Client: Which surface of the target does this binder cover?

Consultant: A methionine-rich helix, the loop after it and the neighboring strands of a ubiquitin-like domain-containing protein from the Parcubacteria group. Every structure here is a prediction, and each effect on binding is computed from it, not measured.

Client: The target sequence is: MNEEDMRKMAEDMSKISGVPKPVFLKIQYDGELQKITGKAEHSMFISEGATFSYLLHNIFIEYPEIAKRYSPGTLGFCIDGVPPKMHTPLFAGDTIIFSVPFHYSPE

The starting binder, our initial running best, is: PSPKELAAIAKRRKEILDKQEKTVDKIAELAKKQTPKNRKIIEKYVKGFREAIKEDRARPVEEVNLDDLELMLNLIRLNNDVVAALQ

Predicted complex (target, then binder):
């Protein structure tokens, strides 16, 4: 199924629930996290205005090894250069950068 | 792509499609709790995803796009939340 078909199906579901339409986000990973994900970036559908905590939960479902290797306090997050809060709403075209801060050493 | 790379893609495809199928099955179960009108809409949605999963399982491995499969799984999970909100 291609992206256009998925968008059409998502619109039908949005209409029956009244929940905001899905929008695309871009997720980017630093070099350390790429060792787990195997990719520098990928796209994601999310309901417009959904919270950052919802996004984080979905990332941990997809890459449970991130959660196993790094406690939540050791991960860094940025949206357009600004650290999000757990309740920060996400919007179309947002790029979310996941990183392991250089200031934290496991040694 | 090397035979080793193709085997890894096939394994990852199976993992993703198995997850998609389980999530679609959960959506189908939640649909039973909806009004008859909304249930028909959701059942059409479920049928479409089941057909897409079948097509993706049968695709030659060298034609597989794992990023598209990951995006489909993400959409199905999001829509599972939409169906749950209808309860």
């Amino acid at each position: 199924m291609n992206e256009e078909d998925m968008r059409k199906m998502a619109e039908d579901m949005s209409k029956i629930s009244g929940v905001p339409k899905p929008v695309f986000l871009k997720i980017q990973y630093d070099g350390e996290l790429q060792k787990i994900t195997g990719k520098a970036e990928h796209s994601m559908f999310i309901s417009e205005g959904a919270t950052f905590s919802y996004l984080l939960h979905n990332i941990f479902i997809e890459y449970p090894e991130i959660a196993k290797r790094y406690s939540p306090g050791t991960l860094g997050f940025c949206i357009d250069g600004v650290p999000p809060k757990m309740h920060t709403p996400l919007f179309a075209g947002d790029t979310i950068i996941f990183s392991v801060p250089f200031h934290y050493s496991p040694e | 792509p090397s035979p080793k790379e193709l085997a890894a893609i096939a394994k990852r495809r199976k993992e993703i499609l198995d997850k998609q199928e389980k999530t679609v099955d959960k959506i189908a179960e939640l649909a039973k709790k909806q009004t008859p009108k909304n249930r028909k809409i959701i059942e059409k949605y479920v049928k479409g995803f089941r057909e897409a999963i079948k097509e993706d399982r049968a695709r030659p491995v060298e034609e597989v796009n794992l990023d598209d499969l990951e995006l489909m799984l993400n959409l199905i999970r999001l829509n599972n939340d939409v169906v749950a909100a209808l309860q």

The first candidate changes binder aspartate 56 to asparagine and leucine 71 to isoleucine. Asp56, in helix 2, grazes target Met1; Leu71, in helix 3, nestles among target Met6, Phe24, Ser43, Met44 and Phe45. What happens?

Consultant: The predicted effect is strongly negative. Ile71 keeps only target Phe45, and Asn56 holds nothing. Isoleucine branches nearer the backbone and may fit this hollow poorly, though neither change is isolated.

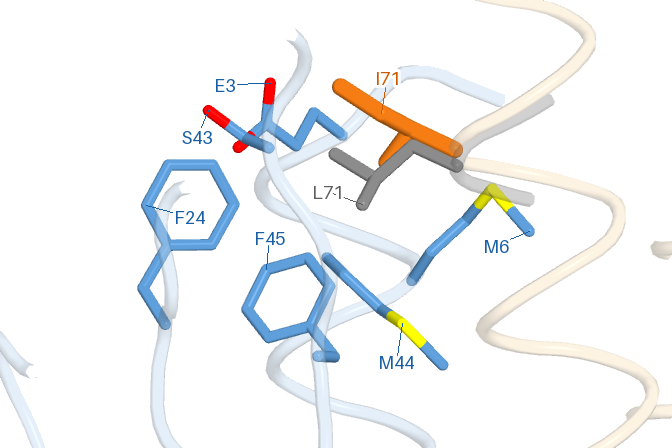
Leucine 71 to isoleucine near target Met6, Phe24 and Phe45, with the old side chain gray, the new one orange and target residues blue. The close-ups each come from a single predicted structure, whose polar contacts are dashed; a bond that most other predictions lack is treated as absent in the text.

Client: What about tyrosine 45 to valine and phenylalanine 49 to methionine? Both helix 2 rings touch target Met9, and the tyrosine also meets Met13.

Consultant: Here the predicted effect is negative. The same partners remain, so the contacts don't explain it; smaller side chains may cover them less fully.

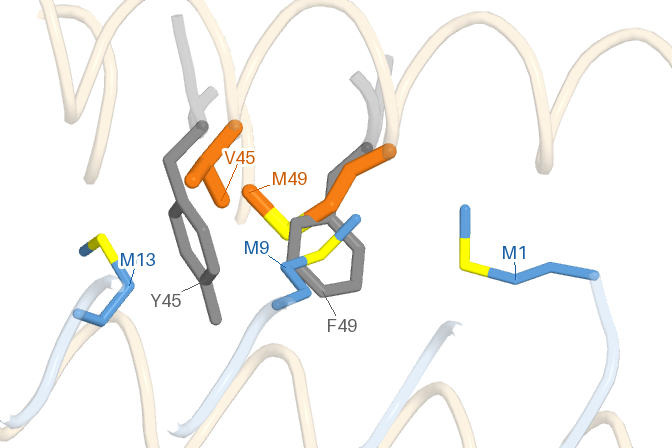
Tyrosine 45 to valine and phenylalanine 49 to methionine, beside target Met1, Met9 and Met13.

Client: Take arginine 12 to lysine, glutamate 70 to aspartate, leucine 71 to isoleucine and leucine 86 to phenylalanine. Arg12, in helix 1, has no regular partner. In helix 3, Glu70 lies near the target's like-charged Glu62, Leu71 fills its hollow, and Leu86 touches target Ile16.

Consultant: The predicted effect is sharply negative, with no reliable binding arrangement. Ile71 is a suspect again, but only one of four.

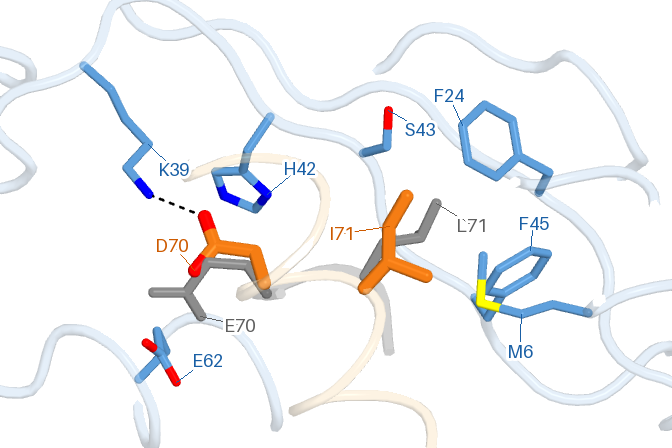
Leucine 71 to isoleucine and glutamate 70 to aspartate, near target Phe24, Phe45 and Glu62.

Client: And phenylalanine 49 to methionine, against target Met9, with leucine 71 to arginine in the hollow?

Consultant: That has a negative predicted effect. The binder shifts, Arg71 only skims target Met1 and Met6, and Met49 meets Met1 and Met9. A charge probably suits this greasy hollow poorly.

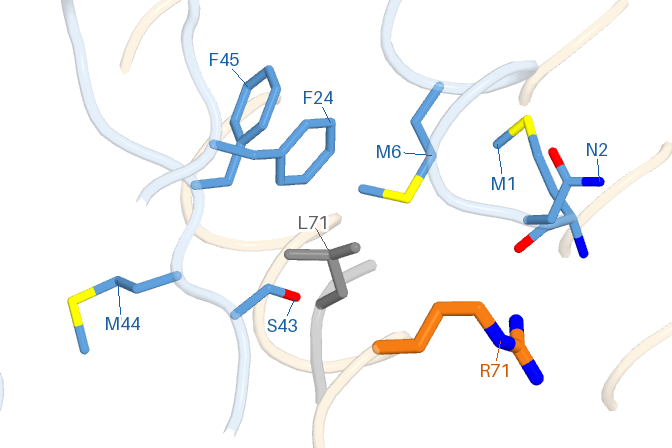
Leucine 71 to arginine, near target Met1, Met6 and Phe45.

Client: Consider glutamate 70 to glutamine, leucine 71 to lysine, leucine 78 to tryptophan and leucine 86 to lysine. Glu70 neighbors target Glu62, Leu71 occupies the hollow, Leu78 rests on target Pro22, Phe45 and Ile46, and Leu86 on Ile16.

Consultant: Together, their predicted effect is negative. Gln70 hydrogen-bonds to target Glu62, and Trp78 adds target Ala10, Met13 and a hydrogen bond to Ser47. Both lysines lose contact, however, which may outweigh those gains.

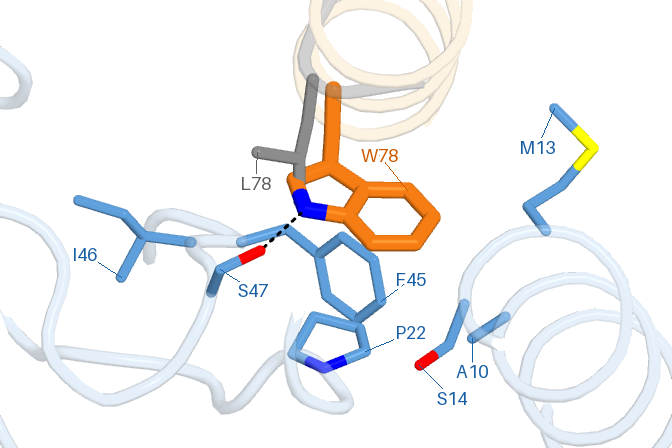
Leucine 78 to tryptophan, among target Ala10, Met13, Pro22, Phe45 and Ser47.

Client: How about isoleucine 42 to valine, leucine 71 to isoleucine, arginine 77 to glutamine and leucine 86 to methionine? Ile42 and Leu86 share target Ile16, Leu71 sits in the hollow, and Arg77 is unengaged.

Consultant: A large negative effect is predicted. Val42 and Met86 both let go of target Ile16, and Gln77 stays free. Ile71 keeps all its partners but target Met44, so uncovering Ile16 may also matter.

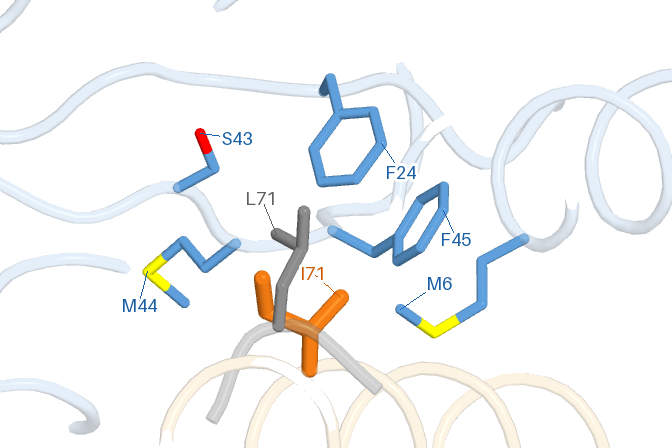
Leucine 71 to isoleucine, beside target Met6, Phe24, Ser43, Met44 and Phe45.

Client: Suppose we change glycine 48 to leucine, phenylalanine 49 to tryptophan, aspartate 81 to glycine and leucine 86 to glutamate. Gly48 brushes target Met9, Phe49 leans on it, Asp81 is free, and Leu86 meets target Ile16.

Consultant: The predicted effect is heavily negative, and the binder's placement becomes uncertain. Crowding, a helix loosened by glycine, or charge beside a nonpolar residue could each contribute.

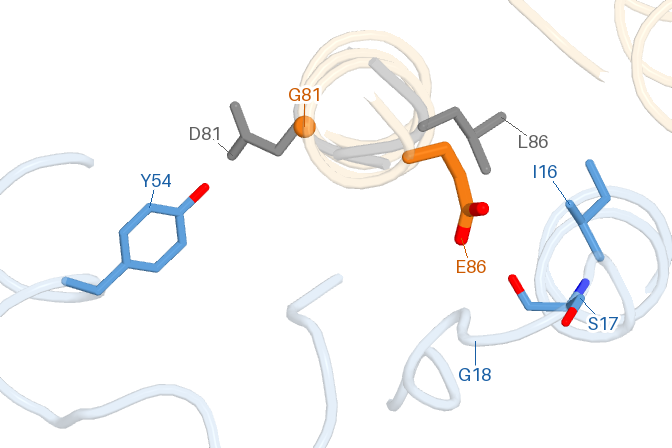
Leucine 86 to glutamate and aspartate 81 to glycine, near target Ile16, Ser17, Gly18 and Tyr54.

Client: What of aspartate 68 to valine and asparagine 74 to leucine, in helix 3? Asp68 grazes target Met6, while Asn74 lies against target Phe45 and hydrogen-bonds to its backbone.

Consultant: For this pair the predicted effect is strongly negative, without a trustworthy complex. Leucine's side chain cannot make that hydrogen bond, which may leave the strand's backbone unsatisfied.

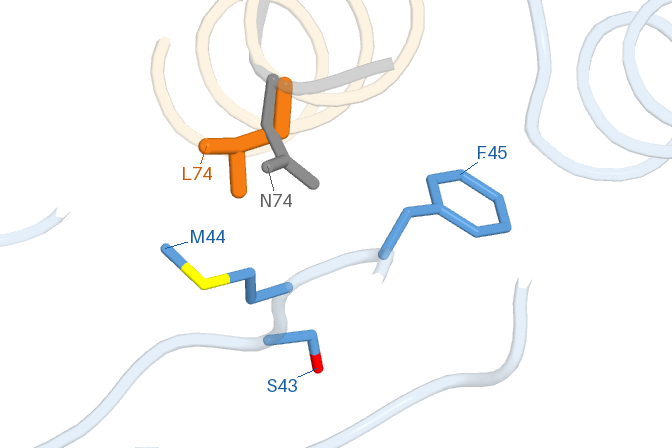
Asparagine 74 to leucine, overlaid on the earlier design's pose beside target Ser43, Met44 and Phe45.

Client: Then glutamate 70 to arginine, near target Glu62, with leucine 78 to aspartate, over target Pro22, Phe45 and Ile46?

Consultant: No dependable arrangement emerges, and the predicted effect is very negative. Arginine could in principle attract that glutamate, but putting aspartate against a nonpolar patch is probably costly.

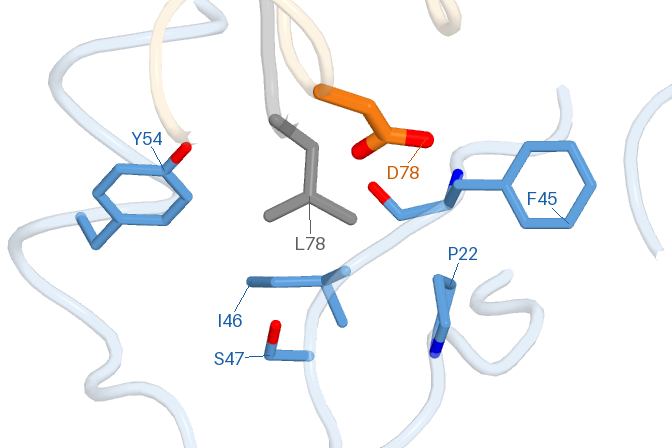
Leucine 78 to aspartate, overlaid on the earlier design's pose near target Pro22, Phe45 and Ile46.

Client: And asparagine 74 to leucine with leucine 86 to valine, where the old residues hold the target's Phe45 backbone and Ile16, respectively?

Consultant: The predicted effect is again strongly negative, with no convincing placement. Two candidates with Leu74 now behave alike, which points toward the lost hydrogen bond without proving it.

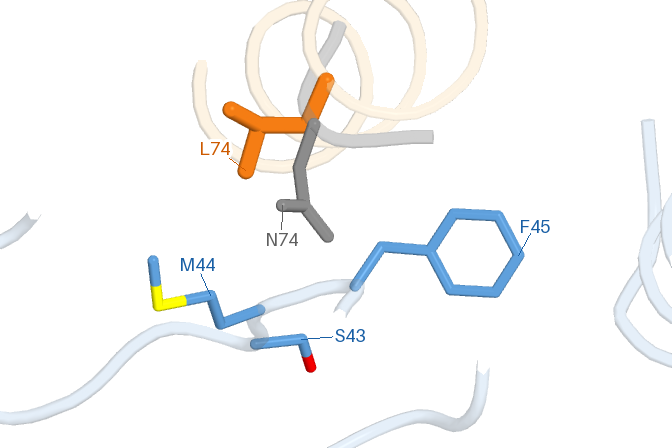
Asparagine 74 to leucine, near target Ser43, Met44 and Phe45.

Client: Try asparagine 38 to lysine, arginine 77 to glutamine, leucine 78 to phenylalanine and asparagine 79 to aspartate. Asn38 skims target Ile16, Arg77 is free, Leu78 covers its nonpolar patch, and Asn79 touches target Met13.

Consultant: These bring a large negative predicted effect and no credible complex. A charge against the methionine, or a rigid ring at 78, might be responsible.

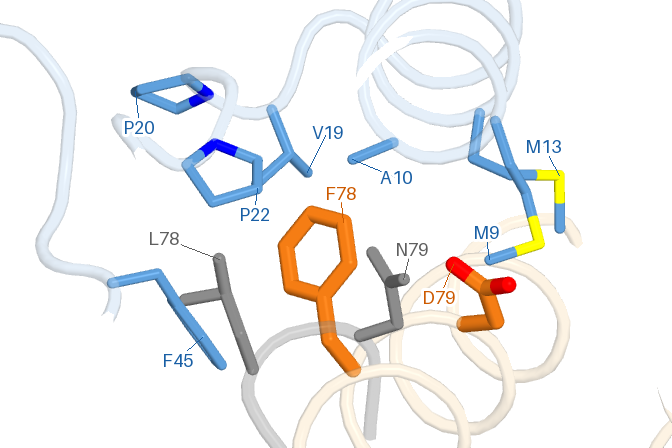
Leucine 78 to phenylalanine and asparagine 79 to aspartate, near target Met13, Pro22 and Phe45.

Client: What about tyrosine 45 to isoleucine and valine 82 to asparagine? Tyr45 touches target Met9 and Met13, and Val82, in helix 3, touches target Val19.

Consultant: The predicted effect is positive, and this becomes the running best, carrying both changes forward. Ile45 meets target Asp12, Met13 and Ile16, while Asn82 reaches Val19 and Pro20. Binder Asn38 gains a hydrogen bond to the target's Ser17 backbone, and binder Ile41 meets target Lys15. Helix 2 may settle closer to the loop, though either change could deserve the credit.

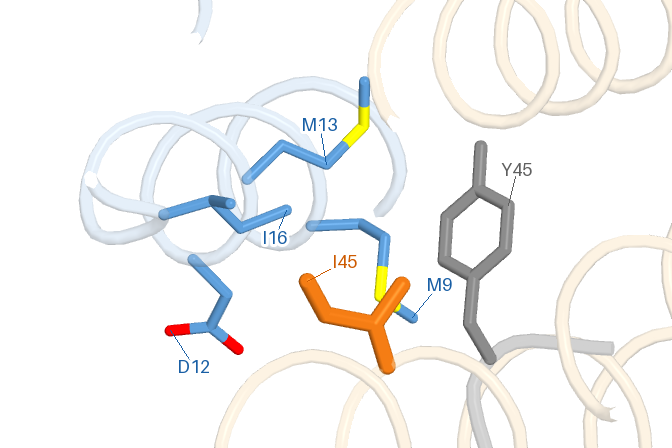
Tyrosine 45 to isoleucine, among target Met9, Asp12, Met13 and Ile16.

Client: From there, take glycine 48 to arginine, leucine 78 to phenylalanine, asparagine 79 to leucine and asparagine 80 to tyrosine. Gly48 brushes target Met1 and Met9, Leu78 covers Pro22, Phe45 and Ile46, Asn79 meets Met13, and Asn80 has no partner.

Consultant: Against the running best, the predicted effect is negative. Arg48 touches target Met9, Leu79 keeps Met13, and Tyr80 stays free. Phe78 trades target Phe45 and Ile46 for Pro20 and Ser47, perhaps weakening the hold on the strand.

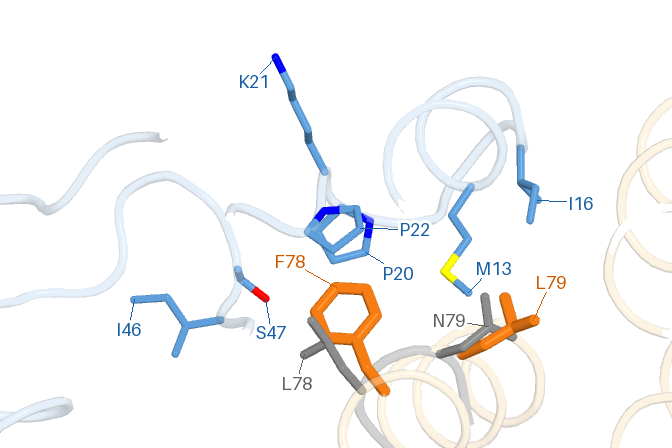
Leucine 78 to phenylalanine and asparagine 79 to leucine, near target Met13, Pro20, Pro22 and Ser47.

Client: And isoleucine 42 to alanine with leucine 71 to alanine? Ile42 touches target Ile16; Leu71 now meets target Glu3, Met6, Ser43, Met44 and Phe45.

Consultant: The predicted effect is steeply negative. Ala42 scarcely reaches target Ile16, and Ala71 keeps only Met6. Methyl groups probably leave both spaces underfilled.

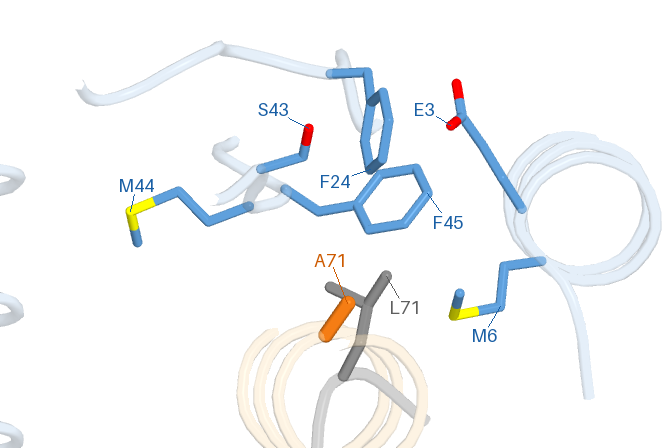
Leucine 71 to alanine, near target Met6, Ser43, Met44 and Phe45.

Client: Consider isoleucine 42 to valine, isoleucine 45 to valine, leucine 75 to phenylalanine and leucine 78 to glutamine. Both isoleucines touch target Ile16, Leu75 spans target Met6, Met9, Ala10, Met13 and Phase45's ring, and Leu78 covers its patch.

Consultant: Their predicted effect is strongly negative. Gln78 hydrogen-bonds to target Tyr54 and Asn58 but leaves Pro22. Both valines lose target Ile16, Phe75 loses Met13, and binder Asn38 loses its hydrogen bond. The new polar contacts apparently cannot compensate.

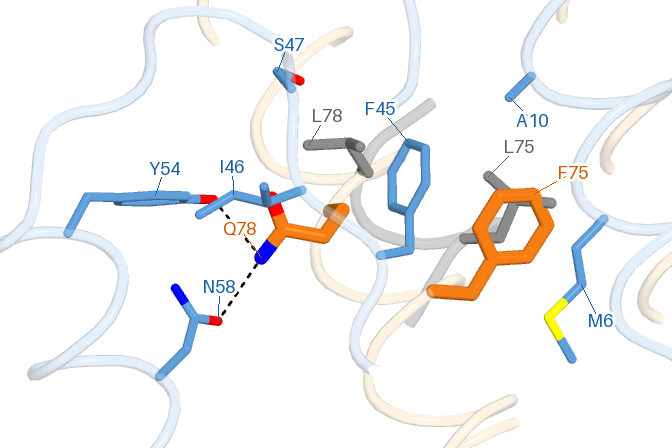
Leucine 75 to phenylalanine and leucine 78 to glutamine, near target Met6, Phe45, Tyr54 and Asn58.

Client: What of asparagine 38 to glutamine, isoleucine 41 to aspartate, methionine 72 to tyrosine and leucine 78 to glutamate? In order, the old residues contact target Ser17, Lys15, Met1 with Met6, and the Pro22 patch.

Consultant: A large negative effect is predicted. Gln38 keeps the backbone bond and Tyr72 adds target Met9, but Asp41 only skims Lys15 and Ile16. Glu78 hydrogen-bonds to target Ser47 and Tyr54 while leaving Pro22 and Phase45. Lost nonpolar contact is a plausible cause.

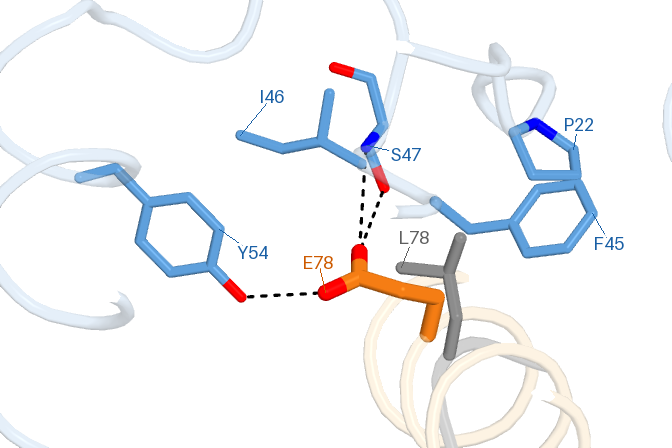
Leucine 78 to glutamate, near target Pro22, Phe45, Ser47 and Tyr54.

Client: How about phenylalanine 49 to methionine, methionine 72 to leucine, asparagine 79 to leucine and asparagine 82 to histidine? They contact, in order, target Met9, Met1 with Met6, Met13, and Val19 with Pro20.

Consultant: The predicted effect is essentially neutral, so the running best stays. All four keep their partners, and His82 adds a hydrogen bond to target Ser47. These positions seem tolerant, unless gains and losses cancel.

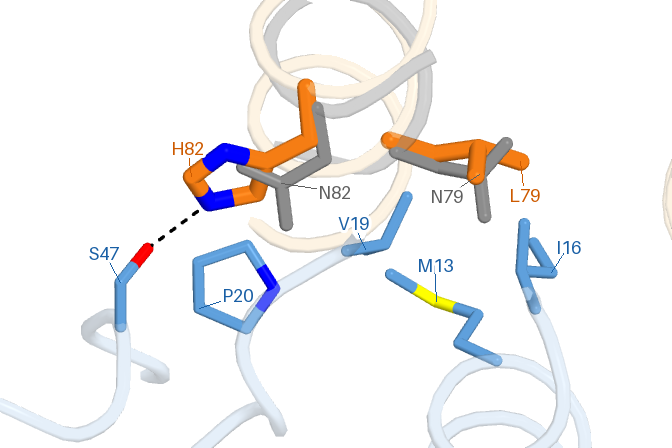
Asparagine 82 to histidine and asparagine 79 to leucine, near target Met13, Val19, Pro20 and Ser47.

Client: And isoleucine 41 to alanine, against target Lys15, with leucine 78 to phenylalanine, over target Pro22, Phe45 and Ile46?

Consultant: That pair's predicted effect is very negative. Phe78 keeps the patch and adds target Ser47. Ala41 moves to target Ile16, while binder Ile42 loses that contact and binder Asn38 releases target Ser17. Helix 2 may be losing its grip.

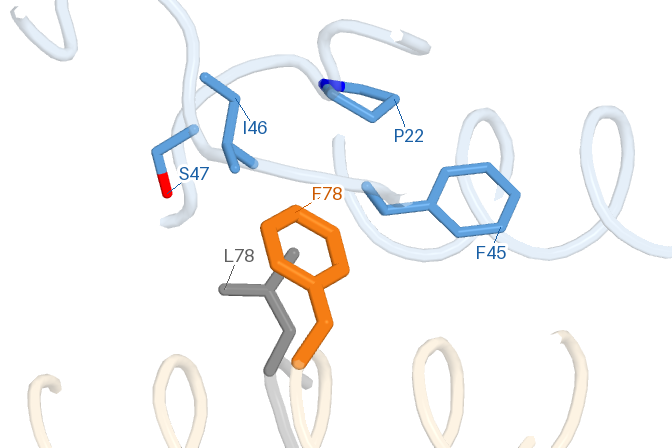
Leucine 78 to phenylalanine, beside target Pro22, Phe45, Ile46 and Ser47.

Client: Take glycine 48 to proline, glutamate 70 to aspartate, asparagine 79 to leucine and valine 83 to leucine. Gly48 brushes target Met1 and Met9, Glu70 now has no partner, Asn79 meets target Met13, and Val83 grazes Ile16.

Consultant: A positive effect is predicted, and all four enter the running best. Pro48 rests on target Met9, Leu79 on Met13, and Leu83 lightly meets Ile16 and Val19; Asp70 stays free. Better nonpolar cover of the methionines may help, but Leu79 also appears in negative and neutral candidates, so it cannot take the credit alone.

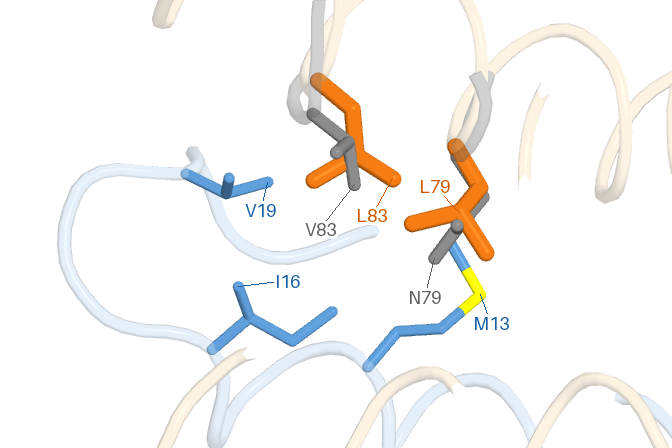
Asparagine 79 to leucine and valine 83 to leucine, near target Met13, Ile16 and Val19.

Client: Which design is best overall?

Consultant: That last candidate, which combines its four changes with Ile45 and Asn82. Its modelled interface is confident, and its predicted effect relative to the start is strongly positive. Its sequence is: PSPKELAAIAKRRKEILDKQEKTVDKIAELAKKQTPKNRKIIEKIVKPFREAIKEDRARPVEEVNLDDLDLMLNLIRLLNDNLAALQ

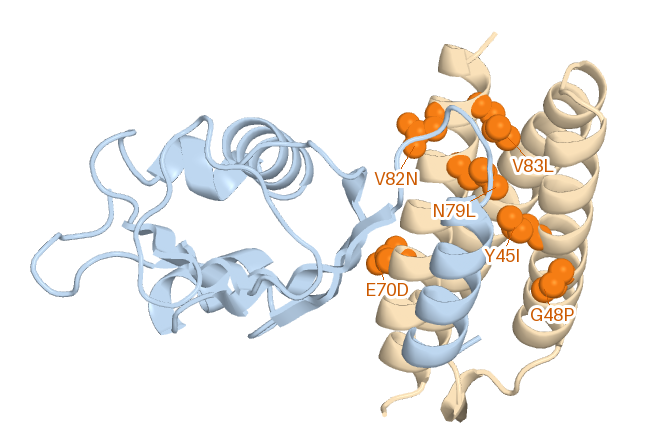
The whole final complex, with the target pale blue, the binder pale orange and side chains that differ from the start as orange spheres.

Client: So what does this target want from a binder?

Consultant: The predictions favor nonpolar cover with a few well-placed hydrogen bonds, although every candidate combines changes. Binder helix 3 carries leucines at 71, 75 and 78 across the target's helix and strands, with Asn74 bonding to the target's Phe45 backbone. Nonpolar side chains at binder 45, 48, 49, 72 and 79 cover the target's methionines, and binder Ile41 and Ile42 hold target Lys15 and Ile16. At the edges, binder Asn38 and Asn82 hydrogen-bond to target Ser17 and Ser47, and binder Asp67 forms a salt bridge with target Lys39.

The predictions argue against shrinking binder positions 41 and 42, giving up the hydrogen bond at 74, or replacing the leucines at 71 and 78. Every candidate that alters either leucine has a negative predicted effect, even when it adds hydrogen bonds.